A phenylalanine on a helix of the target lay at the centre of the binding site, surrounded by side chains of a nanobody. The target was a bacterial protein containing a methylated-DNA-[protein]-cysteine S-methyltransferase DNA binding domain. All structures and binding changes described here were predicted by computation, not observed.

Target sequence: MSESHPLYQRIYALVRQIPPGKVATYGQIARLVGGCTPRMVGYAMAAVPNGSDVPWQRVINSRGGISPRANPFGELAQRALLEAEGIRFDENGRADLETCAWLGPDLI

Starting nanobody, numbered sequentially rather than by an antibody scheme: QLQLVESGGGLVQAGGSMRLSCAASGTIRVLVMGWHRQAPGKQRELVAKIGSSVTEYDDSVKGRFTISRDNTKNTVYLQMNSLKVEDTAVYYCAASLVTRPGEIYWGQGTQVTVSS

Folding the sequences together gives this model.
């Protein structure tokens, strides 16, 4: 169901372009895709199927943080994936968007 | 194909110490490991969890329990000091995987009994 959703597929295609070690915010992805809200991007990230190559971990909130999850390991799992890509978090659990924010797809 | 193998439980006097170990076998990368416990008649509760750089503890065990991880052996440890009768429970190793981040995998559990 969700893997054939046309909007989700557009979101996933864009998210796949985020390089390792870079992040995008939910709002940035929503703006680039068009016709969706940041909340809808969040739903699409949560719906990524098991075994997918979509790098959902690279989408974080606008304060550079990872939102809490119902799964007690979920927040730490996303952080661990980003740390393995070289992203550092401060004592408040926030990434430095000045250094790791993705500037968007190439204009070529 | 993940297996979580716990060891180290048993009987200990109050005020004593015990160390639990849990080895994750298989080829799948483990992101988060941790320990939960379930006392008789109670719900399973988080004790401690460890990611790549962050540890978190339930308030009831802070200062007494220490979680640590050896990534070369894919093993998590729980050092339990100043044990209390209230710590008596079955302790379960738990893990989250790269390929299934929305799921928690559980070990079989090991009994810890603290006698007064």
């Amino acid at each position: 169901m969700s893997e054939s959703h046309p909007l989700y597929q557009r979101i996933y295609a864009l998210v796949r372009q985020i390089p390792p070690g870079k992040v995008a915010t939910y709002g940035q992805i929503a703006r680039l895709v068009g016709g969706c809200t940041p909340r809808m991007v969040g739903y699409a990230m949560a719906a990524v199927p098991n075994g997918s190559d979509v790098p959902w971990q690279r989408v974080i909130n606008s304060r550079g943080g990872i939102s809490p999850r119902a799964n007690p390991f979920g927040e730490l799992a996303q952080r661990a994936l980003l740390e393995a890509e070289g992203i550092r978090f401060d004592e408040n659990g926030r990434a430095d968007l000045e250094t790791c924010a993705w500037l968007g797809p190439d204009l070529i | 194909q993940l297996q979580l193998v716990e060891s180290g439980g048993g009987l200990v006097q109050a005020g004593g110490s015990m160390r639990l170990s849990c080895a994750a076998s298989g080829t799948i990368r483990v992101l988060v490991m941790g320990w939960h416990r379930q006392a008789p008649g109670k719900q399973r509760e988080l004790v401690a969890k460890i990611g790549s750089s962050v540890t978190e503890y339930d308030d009831s065990v802070k200062g007494r329990f220490t979680i640590s991880r050896d990534n070369t052996k894919n093993t998590v440890y729980l050092q339990m000091n100043s044990l209390k009768v209230e710590d008596t429970a079955v302790y379960y190793c738990a893990a989250s995987l790269v390929t299934r981040p929305g799921e928690i995998y559980w070990g079989q559990g090991t009994q810890v009994t603290v006698s007064s």

That phenylalanine, Phe73, rested against binder residues Val32 in CDR1, His36 in the framework, Lys49 in CDR2, and Ala94 and Ser96 in CDR3. Each variant was made from the best design so far, called the template.

The first variant was S52H/R100L. Binder Ser52 lay against target Ala80 and hydrogen-bonded to Glu83, while Arg100 grazed target Asn50. With this pair, predicted affinity fell sharply. No reliable pose emerged, so the loss of the serine's hydrogen bond was only one possible cause.

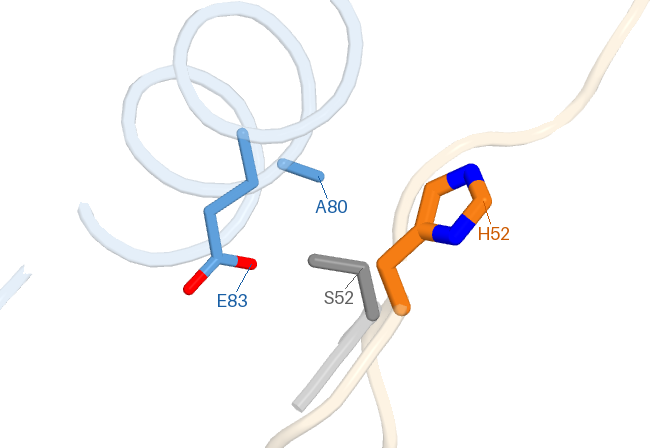
S52H beside target Ala80 and Glu83, with the old side chain gray, the new one orange and target residues blue. In every panel, a dashed line is a polar contact in that particular model; only those that persist from model to model count as bonds in the text.

S52L/S96A/E103D changed the same serine, along with Ser96, which touched target Phe73, and Glu103, which brushed target Asn50 and Asn71. Here, modelled binding got worse. The binder could not be placed with confidence, although leucine clearly had no hydroxyl to offer target Glu83.

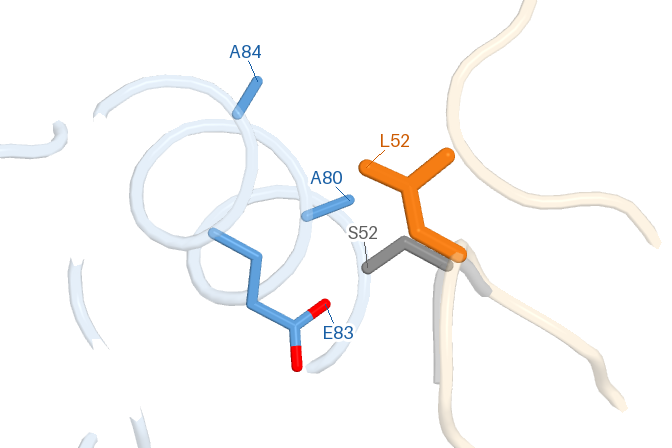
S52L beside target Ala80, Glu83 and Ala84.

S96A/E103D repeated those CDR3 mutations but kept Ser52. The pair was expected to lower affinity, and its pose was uncertain. Removing a hydroxyl beside target Phe73 and shortening the acidic side chain were therefore unfavorable together, even without the leucine.

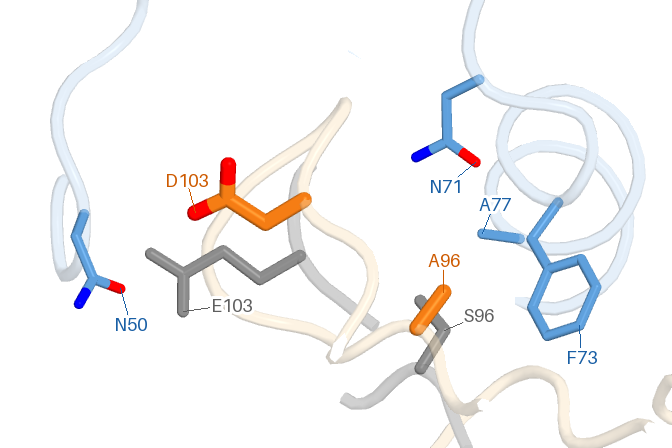
S96A/E103D with target Asn50, Asn71, Phe73 and Ala77.

G51M put a long side chain on a CDR2 glycine that scarcely reached target Leu76. When the binder carried it, computed affinity dropped steeply. No dependable pose was found. Methionine may have crowded the target helix or altered a backbone shape that glycine allowed.

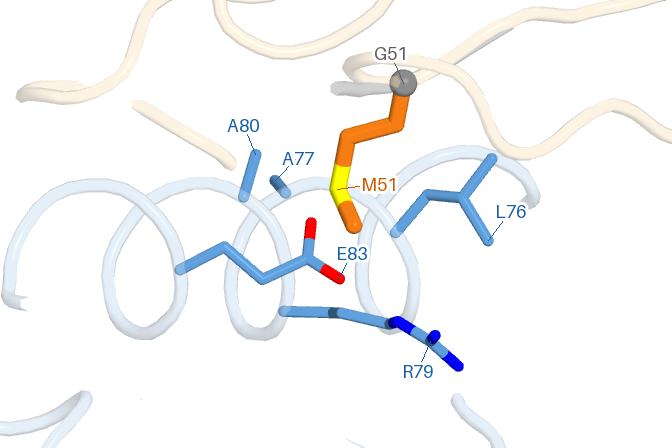
G51M overlaid on the template's pose, with target Leu76, Ala77, Arg79, Ala80 and Glu83.

G51A/S53R/I104T altered that glycine, Ser53, which hydrogen-bonded to target Glu83, and Ile104, which leaned on target Asn71 and Pro72. For this combination, predicted binding was much poorer. Without a trustworthy structure, a disturbed CDR2 could not be distinguished from lost hydrophobic contact in CDR3.

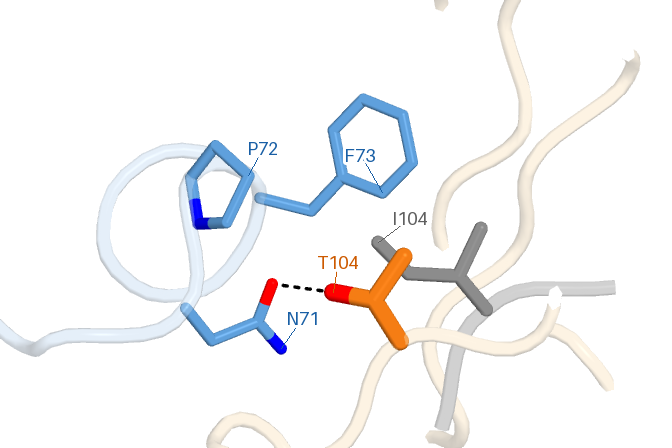
I104T beside target Asn71, Pro72 and Phe73.

L31Y/E56K replaced Leu31 of CDR1, which contacted target Ala77, Ala80 and Leu81, and Glu56 of CDR2, which skimmed target Leu76. The pair was expected to raise affinity and became the template. Tyr31 made no lasting contact, but Lys56 formed a salt bridge with target Glu75 and lay along Leu76. Binder Lys49 also paired with that glutamate, and Val98 and Pro101 settled onto target Ala77, while Ser52 and Ile104 lost their packing against target Ala80 and Asn71, respectively. Turning a negative charge positive near an acidic target residue was a plausible explanation, though neither mutation was tested alone.

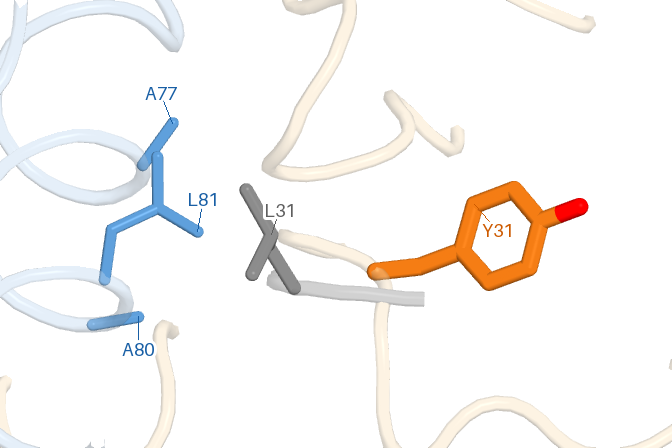
L31Y with target Ala77, Ala80 and Leu81.

In G34R/V54A/G102D, the two glycines had lightly touched target Phe73 and Asn71, respectively, and Val54 had covered target Leu76 and Arg79. With these mutations, modelled affinity fell far below the template's. The pose was unresolved, but both a bulky charge near the target's aromatic ring and a trimmed valine could have been costly.

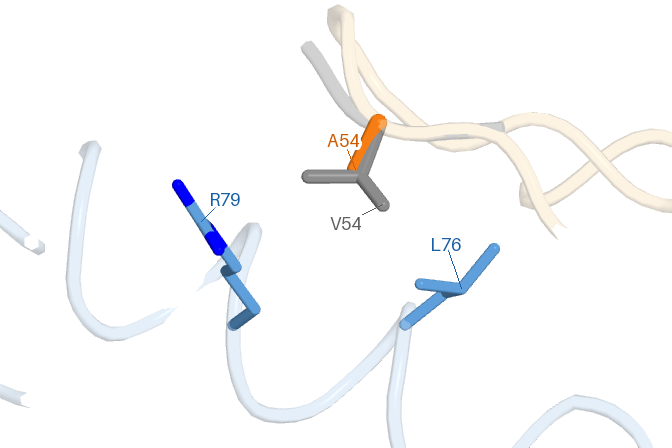
V54A overlaid on the template's pose, with target Leu76 and Arg79.

R29S/T99P changed Arg29, which had no stable partner, and Thr99, which just reached target Trp56 and Leu81. In this case, computed binding got much worse. No convincing complex was obtained. Proline restricts the backbone and may have reshaped CDR3, although losing the arginine could also have mattered.

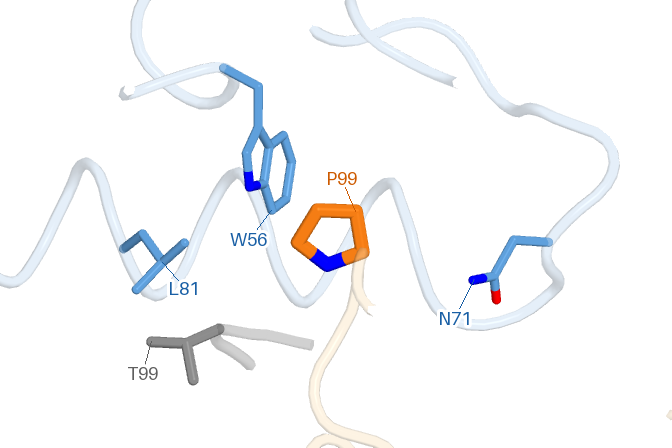
T99P overlaid on the template's pose, with target Trp56, Asn71 and Leu81.

G102N gave an amide side chain to the CDR3 glycine bordering target Asn71. This mutation was predicted to raise affinity and joined the template. Asn102 now hydrogen-bonded to target Asn71, suggesting that a short polar side chain had turned a glancing contact into a specific one.

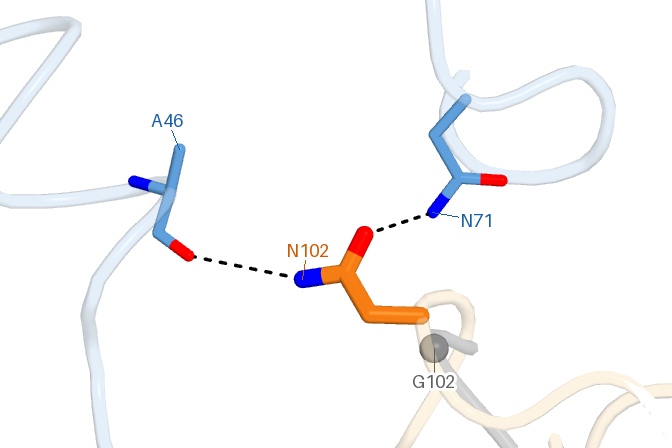
G102N beside target Ala46 and Asn71.

T99V/P101L/E103S altered the surrounding loop. Thr99 grazed target Trp56 and Leu81; Pro101 sat against target Trp56, Gly74 and Ala77, with a backbone hydrogen bond to Asn71; and Glu103 touched and hydrogen-bonded to target Asn50. When the binder carried all three, predicted affinity fell greatly. Val99 and Leu101 preserved the old contacts, and Leu101, Ser96 and Ile104 added others with target Asn71. However, Ser103 no longer held target Asn50, and Ser52 and Asn102 lost their hydrogen bonds to target Glu83 and Asn71. The new contacts apparently did not repay these polar losses.

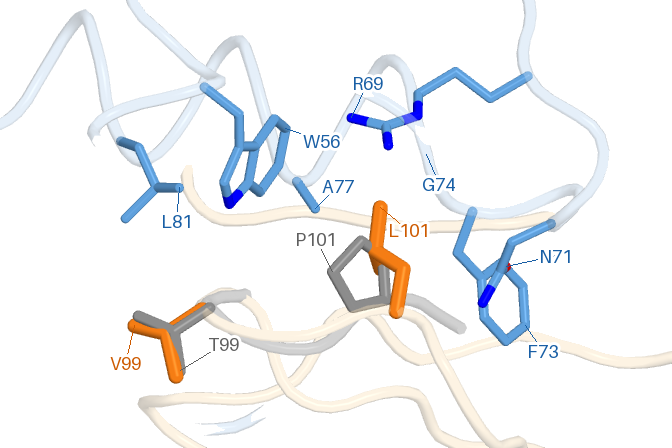
T99V/P101L with target Trp56, Asn71, Gly74, Ala77 and Leu81.

V32L/N102Q lengthened both Val32, which nestled against target Phe73, Leu76 and Ala77, and Asn102, the partner of target Asn71. For this pair, modelled binding worsened. Leu32 kept the same neighbours, but Gln102 made only faint contacts and no hydrogen bond. Binder His36 and Lys49 came away from target Phe73, and Ser52 from target Glu83. An extra methylene at either position may have disturbed a close fit.

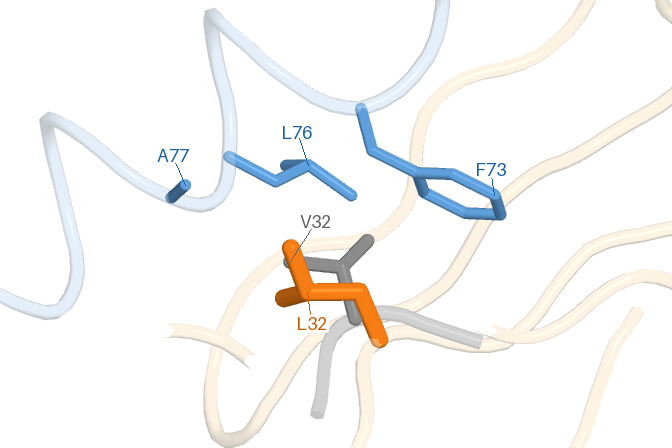
V32L beside target Phe73, Leu76 and Ala77.

V54G removed the binder side chain covering target Leu76 and Arg79. It was expected to lower affinity severely, and no firm pose remained. The branched valine probably supplied useful nonpolar packing, and glycine may also have loosened CDR2.

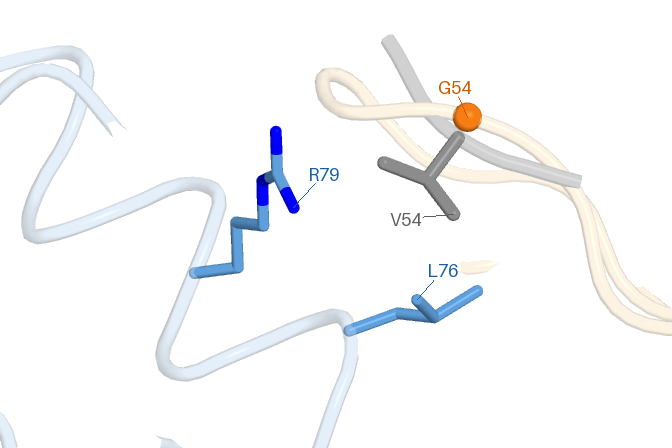
V54G overlaid on the template's pose, with target Leu76 and Arg79.

S53W/S96F/V98Y introduced aromatic rings where Ser53 bonded to target Glu83, Ser96 met target Phe73, and Val98 touched target Ala77 and Leu81. With these in place, computed affinity plunged. The binding arrangement was uncertain, but the rings were plausibly too large for spaces that small residues had filled.

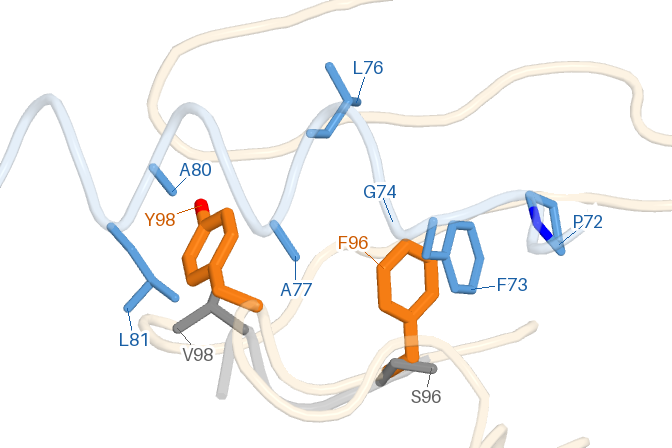
S96F/V98Y overlaid on the template's pose, with target Phe73, Ala77, Ala80 and Leu81.

E103D, now on its own, shortened the binder side chain that lay against and hydrogen-bonded to target Asn50. Predicted binding stayed about where it was, and the template was retained. Asp103 kept the hydrogen bond but not the packing, while Val98 gained contact with target Ala80. Either acid seemed adequate here.

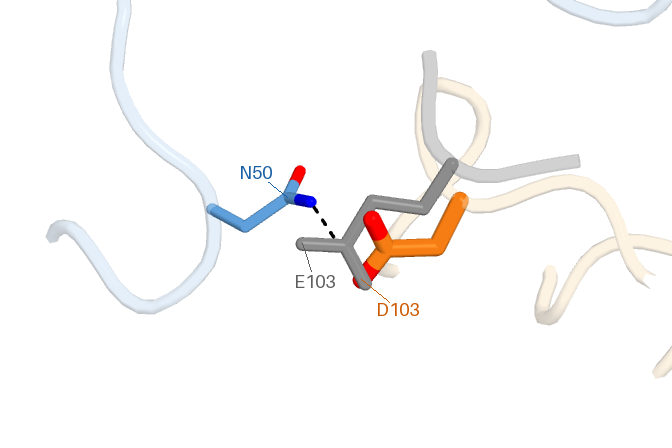
E103D beside target Asn50.

A94W exchanged the binder's methyl group against target Phe73 for an indole. This mutation was predicted to reduce affinity greatly. No credible pose resulted, perhaps because tryptophan occupied the room that the target's ring needed.

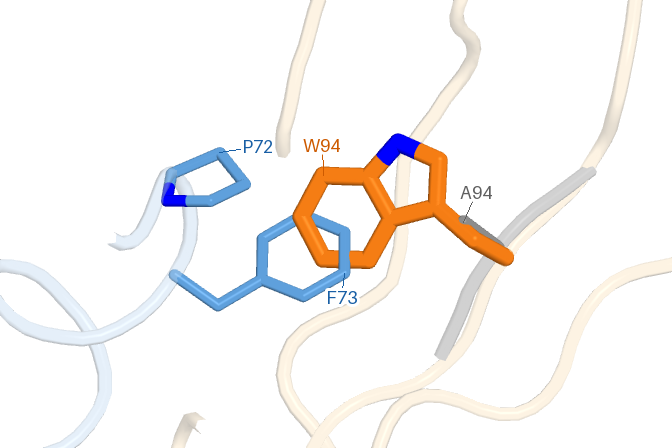
A94W overlaid on the template's pose, with target Pro72 and Phe73.

V30N/T55S/E103D combined the shorter acid beside target Asn50 with mutations at Val30 in CDR1 and Thr55 in CDR2, neither of which consistently touched the target. When the binder carried this set, modelled affinity rose, and it became the template. Asn30 and Ser55 likewise made no persistent contact, and the interface changed just as it had with E103D alone. The contacts thus left the gain unexplained; one or both added mutations may have acted through loop shape.

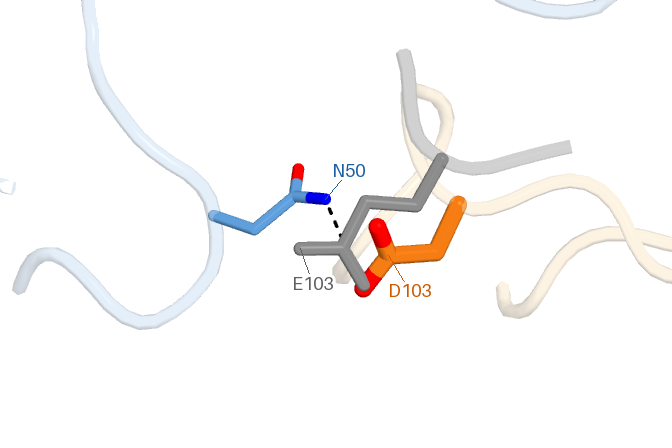
E103D, as part of V30N/T55S/E103D, beside target Asn50.

K56H replaced the binder lysine that paired with target Glu75 and lay on Leu76. Here, computed binding weakened. His56 retained the packing but lost the salt bridge, presumably because histidine is shorter and mostly uncharged. This supported a role for charge in the earlier L31Y/E56K result.

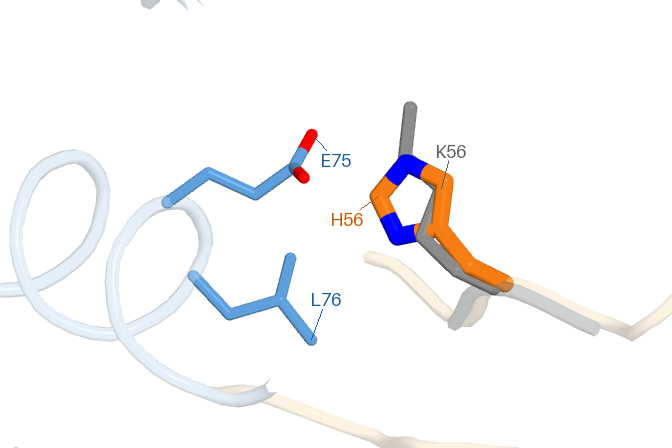
K56H beside target Glu75 and Leu76.

G51M/S52E/V98I changed Gly51, at the edge of target Leu76; Ser52, bonded to target Glu83; and Val98, resting on target Ala77, Ala80 and Leu81. The set was expected to lower affinity. Met51 reached target Leu76 and Ala80, and Ile98 kept the valine's contacts, but neither Glu52 nor Ser53 bonded to target Glu83, and Ile104 left target Phe73. Repulsion between the two glutamates may have outweighed the added packing.

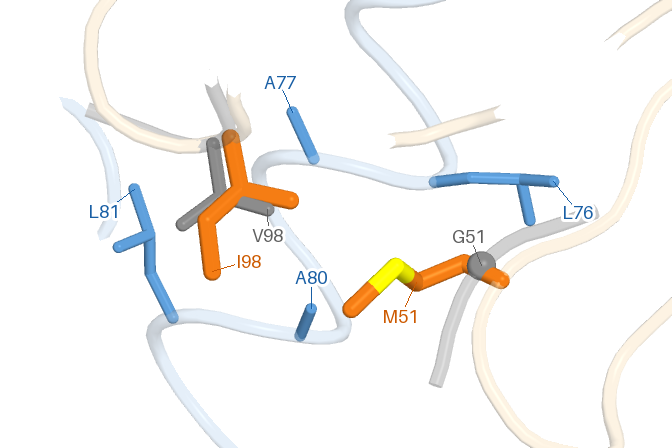
G51M/V98I with target Leu76, Ala77, Ala80 and Leu81.

The best design overall was V30N/L31Y/T55S/E56K/G102N/E103D. It was predicted to bind far better than the starting nanobody, with moderate confidence in the modelled interface.

Final sequence: QLQLVESGGGLVQAGGSMRLSCAASGTIRNYVMGWHRQAPGKQRELVAKIGSSVSKYDDSVKGRFTISRDNTKNTVYLQMNSLKVEDTAVYYCAASLVTRPNDIYWGQGTQVTVSS

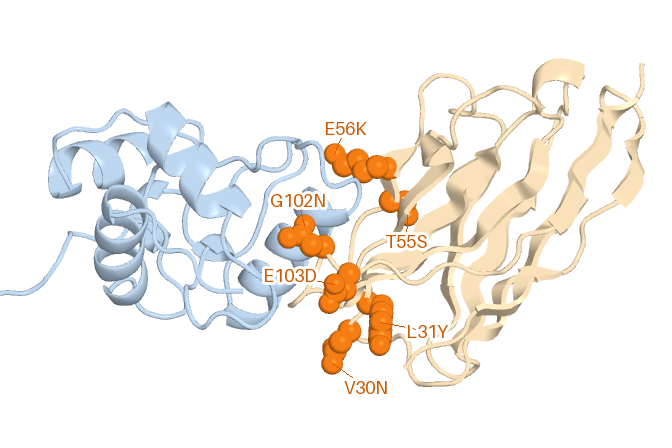
The final complex, with the target pale blue, the binder pale orange and the mutated side chains as orange spheres.

The predictions favored a binder that left room for target Phe73, lining its pocket with Val32, His36, Lys49, Ile104 and the small Ala94 and Ser96. Compact hydrophobic residues covered the adjoining surface, with Val54 on target Leu76 and Arg79, Val98 on target Ala77, Ala80 and Leu81, and Pro101 on target Trp56.

Around this core, the favored designs matched the target's polar groups. Binder lysines at 49 and 56 met target Glu75, serines at 52 and 53 met target Glu83, asparagine at 102 met target Asn71, and either acid at 103 met target Asn50. Single mutations argued against bulk at binder positions 51 and 94, removal of the side chain at 54, and loss of the positive charge at 56. Combined mutations suggested, less directly, avoiding large or charged replacements for the two CDR2 serines, and avoiding extra packing that came at the cost of these hydrogen bonds.